Mutating a minibinder against ribosome-recycling factor

The target is ribosome-recycling factor from Roseiflexus castenholzii: MVNDVLREAESRMKKATEALRNHLATIRTGRASPALVEHLHVEAYGATLPLNQLATITVPEPRMLVIQPFDANTVKAISKAIMNSELGITPTDDGRLIRLAIPQLTEARRKELTKLVRARVEESKVALRNIRREALEDLRDLEHEKMISEDEHRRAQEKLQELTDRYVRELDHIGATKEAEVMEI

The starting design is a minibinder of 68 residues: MSPEARAELQRTLNMAIIRHLKEARKRRKAAQTGDGRKAPENLRIAALHMAEVKRLKALAERIRRENS

Here is the predicted structure of the unmutated complex.
Amino acid sequence: MVNDVLREAESRMKKATEALRNHLATIRTGRASPALVEHLHVEAYGATLPLNQLATITVPEPRMLVIQPFDANTVKAISKAIMNSELGITPTDDGRLIRLAIPQLTEARRKELTKLVRARVEESKVALRNIRREALEDLRDLEHEKMISEDEHRRAQEKLQELTDRYVRELDHIGATKEAEVMEI
Amino acid sequence: MSPEARAELQRTLNMAIIRHLKEARKRRKAAQTGDGRKAPENLRIAALHMAEVKRLKALAERIRRENS
Repeated sequence: MVNDVLREAESRMKKATEALRNHLATIRTGRASPALVEHLHVEAYGATLPLNQLATITVPEPRMLVIQPFDANTVKAISKAIMNSELGITPTDDGRLIRLAIPQLTEARRKELTKLVRARVEESKVALRNIRREALEDLRDLEHEKMISEDEHRRAQEKLQELTDRYVRELDHIGATKEAEVMEI
Repeated sequence: MSPEARAELQRTLNMAIIRHLKEARKRRKAAQTGDGRKAPENLRIAALHMAEVKRLKALAERIRRENS
């Protein structure tokens, strides 16, 4: 009973945390990351496939992405997909490897992205608070229906607070890491 | 029924009970704070959910007794 409520709350908090990670991963910084391109749609083999299924993506230097296609025949298709993307970066290739030089962010852009990151973190914290509030209401209903004891309810509230605090700290860590990336030159 | 199958059925019933409690709570809140003309319908729907909670609680209890 109590564990069912707590497990659902944690599942929802995990999903909110992953949603924050995914949103922040799309924010281009001055640092190269496979996340910039790994889901890029590439036309190959008569189908549309994500880049990470067609190539190994590595970061040998902080502002350089290297894409090594599993099949050298797809190099031009991958380059075309990058050219047609919203990255605004012209790839170079040698017939085997594709290289992307990631330009530095301007100071104005860094300030703008820092505000965006902080806003996304705050939105995620609001989501965690809502999940906790709903779980508290669920626990209250269970005690009112005499499906859990008063002691079980009190212990569950304590566990729910500890759970929430852990995920809030995780959100803060995710945000701080991204802000550091944004501010890195 | 195996102990594992019984435990899974109990979890399923617990989750169903929780879902109906949530929906009844949502409907009662809507009756308090929403359009007053819709309050009787919202309260009727909440009552249907609470009737299902009662039925599922009785089912869960019968399953515990039959396996003890």

The site is largely helical and acidic. Target D4, E8, E137, D138, D141 and E145 supply carboxylates, while the loop residues M1 and M147 offer nonpolar surface. The binder meets it mainly through helix 1, with a smaller contribution from helix 2. All structures and effects on binding described here come from computation, not experiment.

Each mutant is built from the leading design at that point, the incumbent, and compared with it. Mutations always refer to the binder.

The first mutant is M15R, in helix 1, where the methionine rests against target D4. It scores level with the starting design, which stays the incumbent. The arginine only grazes D4, and binder N14 loses its hydrogen bond to that aspartate. Placing a positive charge near a carboxylate does not guarantee a salt bridge.

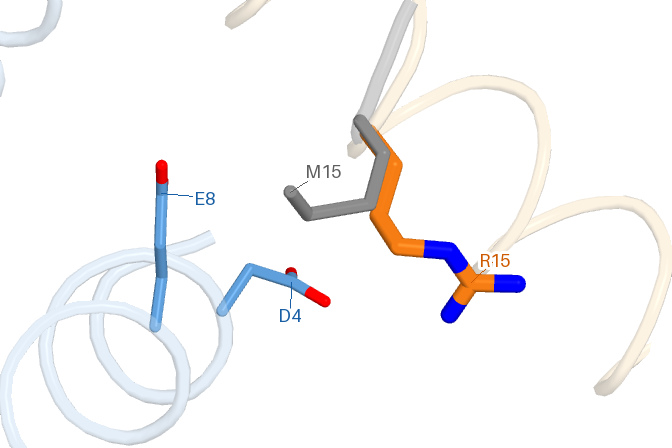
M15R near target D4 and E8, with the old side chain in gray, the new one in orange and target residues in blue. The close-ups each come from a single predicted structure, whose polar contacts are dashed; the text follows the consensus of the predictions, so the two can differ.

Next comes K29Y+R44L+I45T+S68P. Of these residues only K29, in helix 1, steadily touches the target, through a salt bridge to E137. Predicted binding is about unchanged, and the mutations are set aside. None of the new side chains makes a lasting target contact. Binder L21 and M50 gain contact with target E145 while binder K22 loses its bridge to target E8, so gains and losses may cancel.

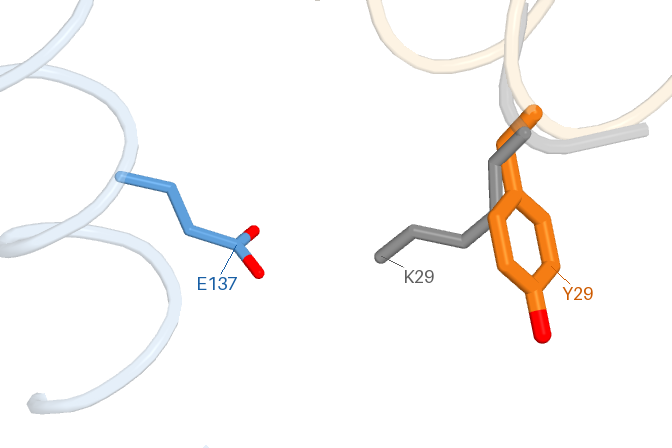
K29Y with target E137.

K57W replaces a helix 2 lysine that lies against target M147 and holds target E145 by a salt bridge and a backbone hydrogen bond. The mutant comes out ahead in the prediction and becomes the incumbent. The tryptophan touches both target M1 and M147, and binder I18, L21 and M50 pick up target D4, L142 and E145, respectively. Covering the methionines with a broad ring is probably worth more than the lysine's polar contacts.

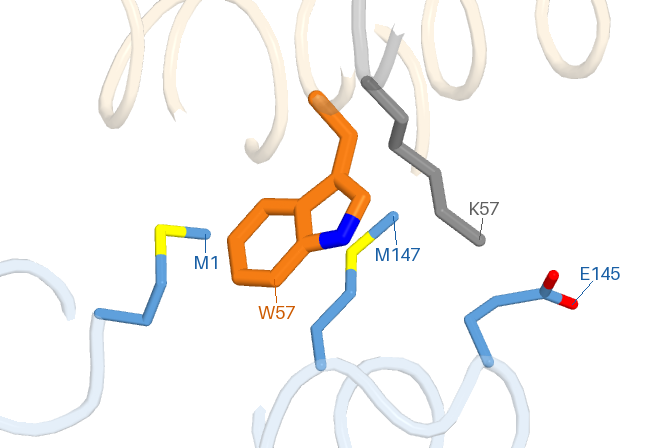
K57W with target M1, E145 and M147.

A turn away in helix 2, K54H replaces another lysine paired with target E145. It is slightly superior by the score and is carried forward with W57. The histidine keeps the same partner through a hydrogen bond. A shorter side chain may cost less to hold in place, though the contacts do not clearly explain this small gain.

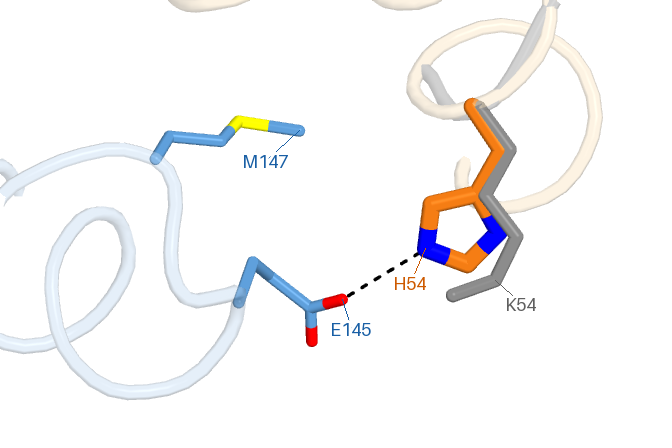
K54H beside target E145 and M147.

I17M+I18H+R25D+V53M alters both helices. Binder I17 touches target M1 and M147, I18 touches target M1, D4 and V5, and V53 touches target M147, while R25 forms salt bridges to target E137, D138 and D141. Predicted binding is far weaker, and the incumbent stands. The mutant cannot be placed reliably on the target. An aspartate facing those carboxylates would plausibly be repelled, but its effect cannot be separated from the changes to the nonpolar residues.

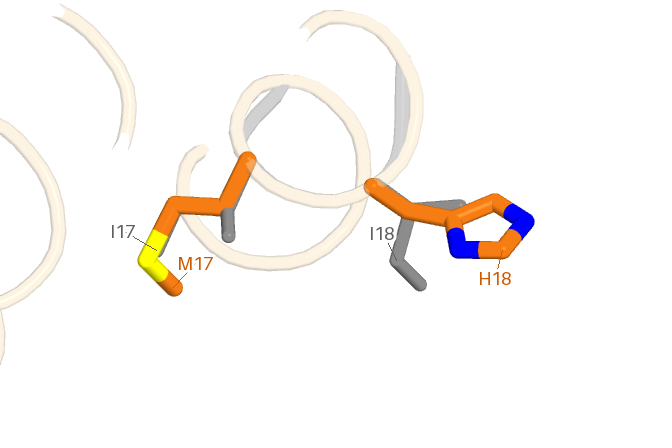
I18H and I17M, with the incumbent superimposed on the mutant's pose and no target residues drawn.

In T12I+W57Q+I63L+E66D, the only residue in steady contact with the target is W57, against M1 and M147. This mutant scores below the incumbent and is dropped. Glutamine retains M147 but not M1, and contacts from binder L21 to target L142 and binder V53 to target M147 disappear. Losing the ring is the likeliest cause, although the accompanying mutations could act indirectly.

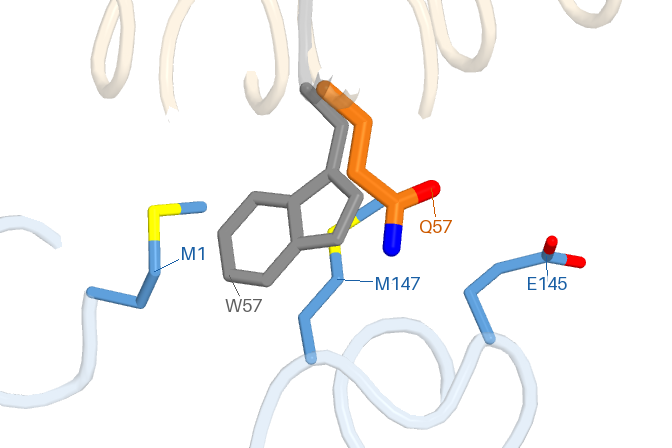
W57Q with target M1, E145 and M147.

N14V changes a helix 1 asparagine that sits against target M1 and D4 and hydrogen-bonds to D4. It is expected to reduce affinity greatly and is not kept. Valine touches the same residues but cannot form that hydrogen bond, and binder I17 and I18 lose target M1. The amide may therefore help seat this stretch of helix, a job that similar bulk alone does not do.

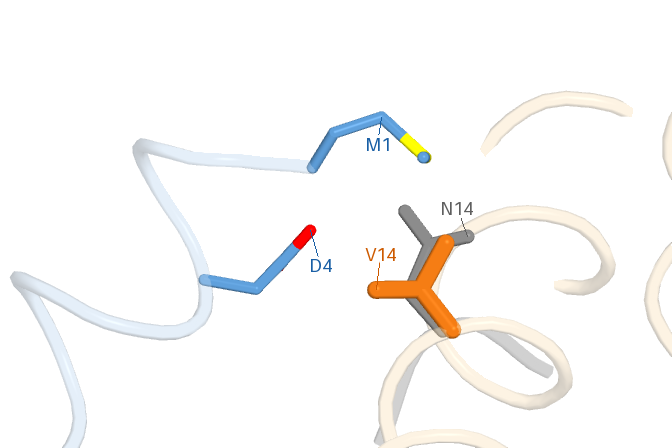
N14V with target M1 and D4.

N14V+I17A+I18N+V53Y combines that substitution with changes to nonpolar residues; together the original side chains cover target M1, D4, V5 and M147. The mutant falls far behind in the prediction and is discarded. No dependable bound arrangement emerges, so there are no new contacts to read. N14V was costly alone, and shrinking one isoleucine while making the other polar may compound the loss.

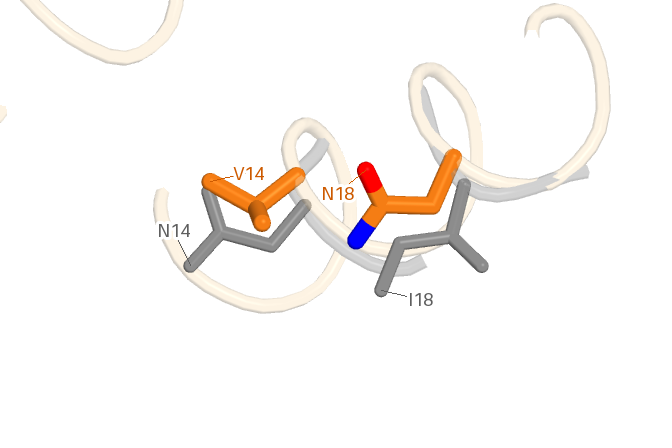
I18N and N14V, with the incumbent overlaid on the mutant's pose and no target residues drawn.

M15H+K22I+M50R+V53N includes helix 1 residue K22, which forms salt bridges to target E8 and D138 despite lying near target R12. Binder M15, M50 and V53 touch target D4, E145 and M147, respectively. The result is far inferior by the score, leaving the incumbent in place. Binder H15 and N53 keep their partners and R50 gains a salt bridge to target E145, but I22 merely leans on target D138. Losing the charge pairing at position 22 is a reasonable suspect, though it is not isolated here.

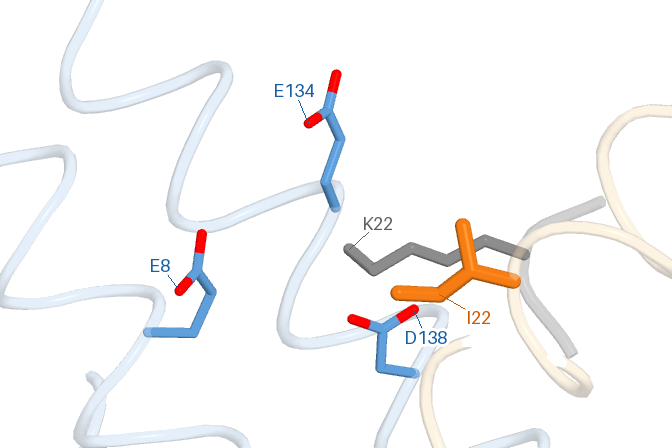
K22I among target E8, E134 and D138.

W57R puts a positive charge where the tryptophan spans target M1 and M147. Predicted binding is weaker, so tryptophan stays. The arginine touches M147 and hydrogen-bonds to the backbone of target E145 and K146, but misses M1. Binder L21 and V53 also lose contacts. As with the original lysine, polar bonds seem a poor exchange for nonpolar coverage here.

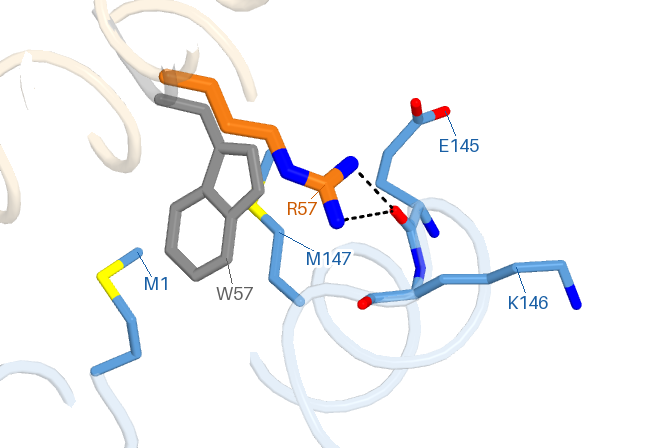
W57R with target M1, E145, K146 and M147.

L21F+K22R+K29R+S68Q mostly concerns helix 1. Binder L21 lies against target D141 and L142, and K22 pairs with target E8 and D138; K29 and the terminal S68 have no stable partner in this incumbent. The mutant scores slightly above it and takes over, with all four mutations. Binder F21 extends its reach to target E145 and M147, R22 adds a salt bridge to target E134, and R29 pairs with target E137. A larger ring and arginine's broad charged group plausibly fit this surface better, but no single mutation can claim the gain.

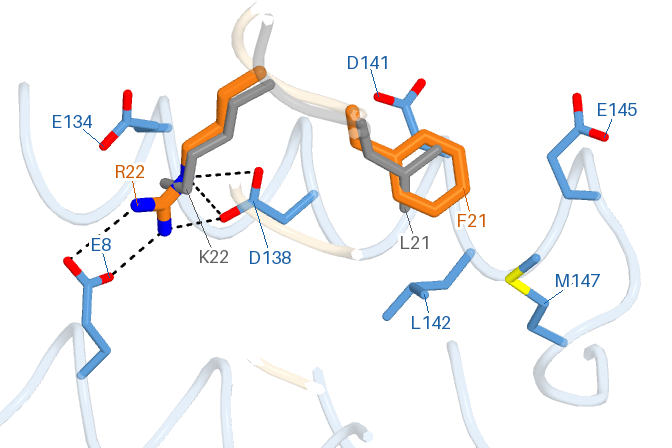
K22R and L21F with target E8, E134, D138, D141, L142, E145 and M147.

N14K places a lysine at the position that touches target M1 and hydrogen-bonds to target D4. It comes out behind in the prediction, and asparagine is retained. The lysine touches both residues yet forms neither a hydrogen bond nor a salt bridge to D4. Taken with the valine result, this suggests that the position depends on a well-placed hydrogen bond, which opposite charge does not replace.

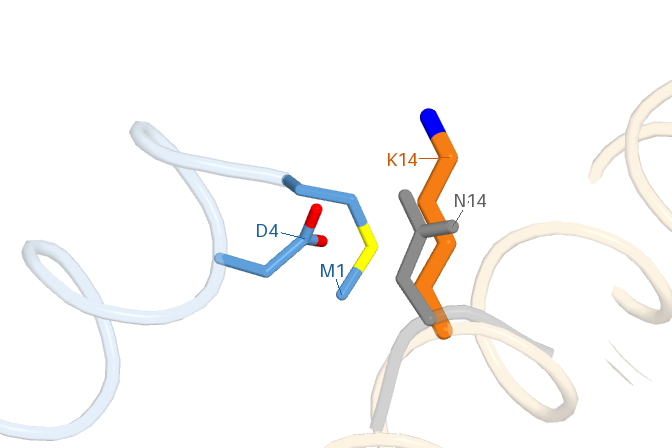
N14K beside target M1 and D4.

W57L substitutes a smaller hydrophobic residue for the ring against target M1 and M147. The mutant is inferior by the score and is passed over. Leucine reaches only M147, and binder I18 loses contact with target D4. Hydrophobicity alone appears insufficient without the size to span the methionines.

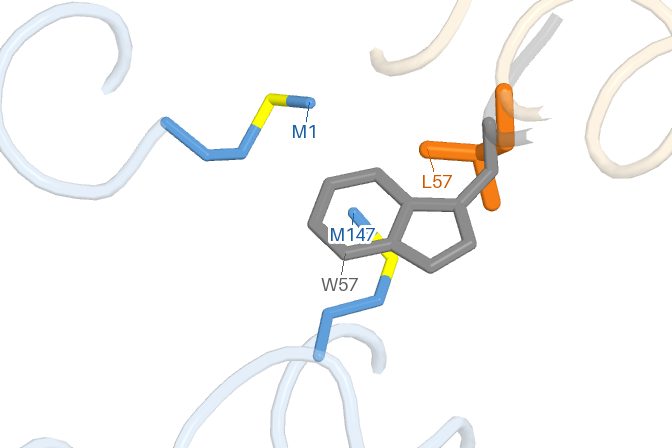
W57L with target M1 and M147.

R11W removes a helix 1 arginine that sits near the like charge of target R7. Predicted binding is essentially the same, so R11 remains. The tryptophan lies along target D4, R7 and E8, but binder I18 loses target D4 and binder R29 comes near target R140. These shifts may offset the relief from repulsion, or the position may simply matter little.

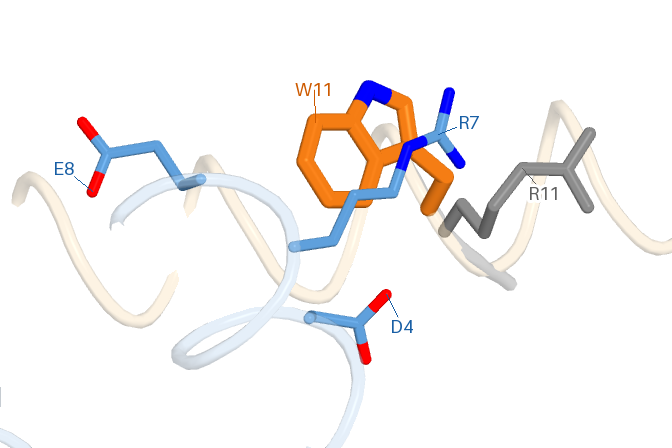
R11W with target D4, R7 and E8.

F21L+R22K+R29K+W57R restores three starting residues and puts arginine at 57. In the incumbent, F21 covers target D141, L142, E145 and M147, the arginines pair with target E8, E134, D138 and E137, and W57 spans the target methionines. The combination is expected to reduce affinity sharply and is not adopted. Binder L21 lacks target L142 and E145, K22 lacks target E134, and R57 lacks target M1, though K29 still bridges to target E137. Binder H54 also loses target E145. The drop is consistent with paying for W57R while surrendering the earlier small gain.

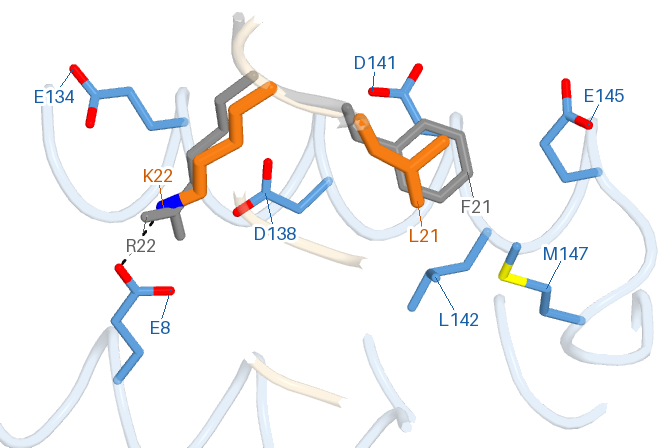
R22K and F21L with target E8, E134, D138, D141, L142, E145 and M147.

N14F+I18H+R22D+W57V changes the pair facing target M1, D4 and V5, the arginine held by target E8, E134 and D138, and the tryptophan on the target methionines. It scores far below the incumbent and goes no further. The prediction leaves its placement uncertain. Removing a hydrogen-bond donor, reversing a charge and reducing nonpolar cover could each contribute.

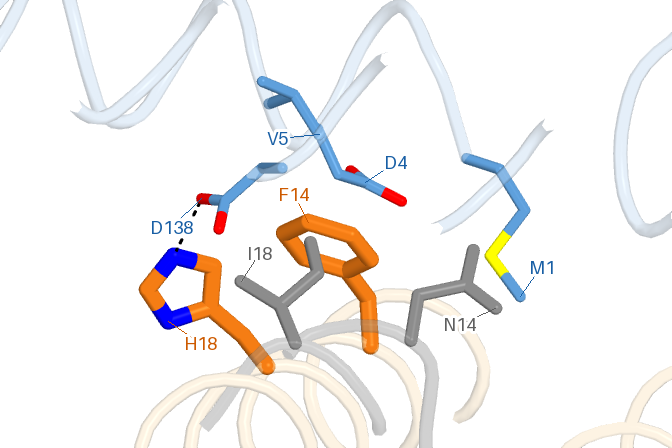
N14F and I18H with target M1, D4, V5 and D138.

W57V alone puts a short, branched side chain in place of the ring touching target M1 and M147. Predicted binding weakens, and the incumbent holds. Like leucine, valine keeps only M147, again pointing to reach. The loss is smaller than in the preceding mutant, suggesting that the other mutations there added to the damage.

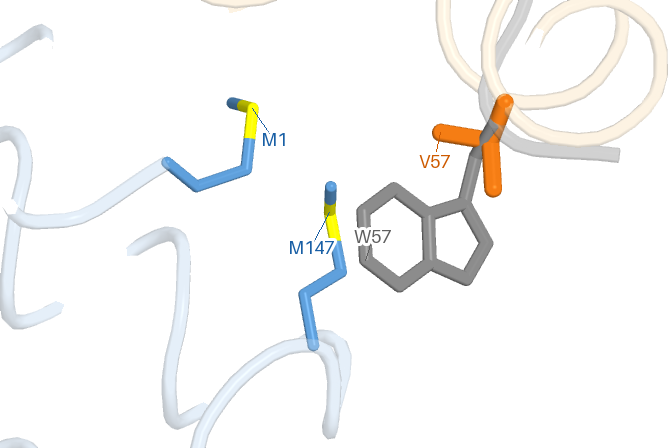
W57V beside target M1 and M147.

R22Y exchanges the arginine bridging target E8, E134 and D138 for a neutral aromatic residue. The mutant comes out behind in the prediction and is not retained. Tyrosine finds no consistent partner on the target. Along with the mutants carrying isoleucine or aspartate here, this suggests that the acidic cluster favors a long, positive side chain.

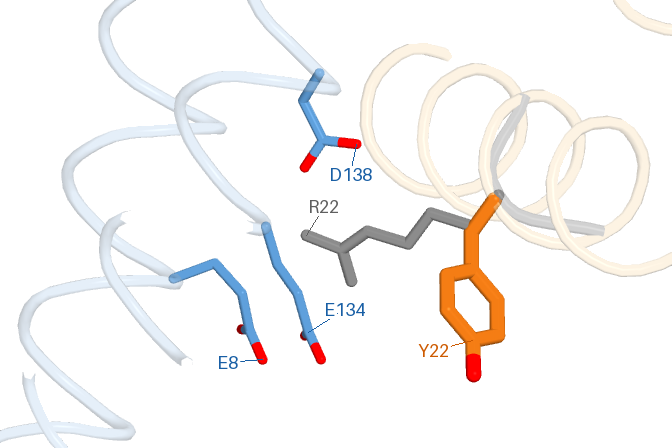
R22Y among target E8, E134 and D138.

The best design overall is L21F+K22R+K29R+K54H+K57W+S68Q, which scores far above the start and has a confidently predicted interface: MSPEARAELQRTLNMAIIRHFREARKRRRAAQTGDGRKAPENLRIAALHMAEVHRLWALAERIRRENQ

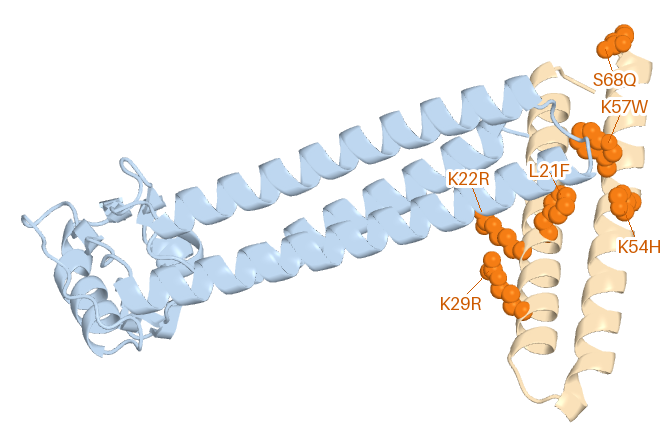
The final complex, with the target in pale blue, the binder in pale orange and side chains that differ from the start as orange spheres.

For this target, the predictions favor a binder that covers the methionines and places positive charge at particular acidic clusters. Binder position 57 does best with tryptophan, which spans target M1 and M147; lysine, arginine, glutamine, leucine and valine all miss M1. Position 14 favors asparagine, hydrogen-bonded to target D4, over valine or lysine. Binder I17, I18, F21 and V53 supply the surrounding nonpolar contacts, although they were changed only in combinations.

Along helix 1, the predictions favor arginines at 22, 25 and 29, facing target E8, E134, E137, D138 and D141, with the most direct evidence at 22. On helix 2, histidine at 54 is slightly preferred to lysine against target E145. The changes to avoid are acidic residues at 22 or 25, neutral ones at 22, a smaller side chain at 57 and loss of the hydrogen bond at 14. Positive charge appears useful where it can reach a carboxylate without displacing a better contact.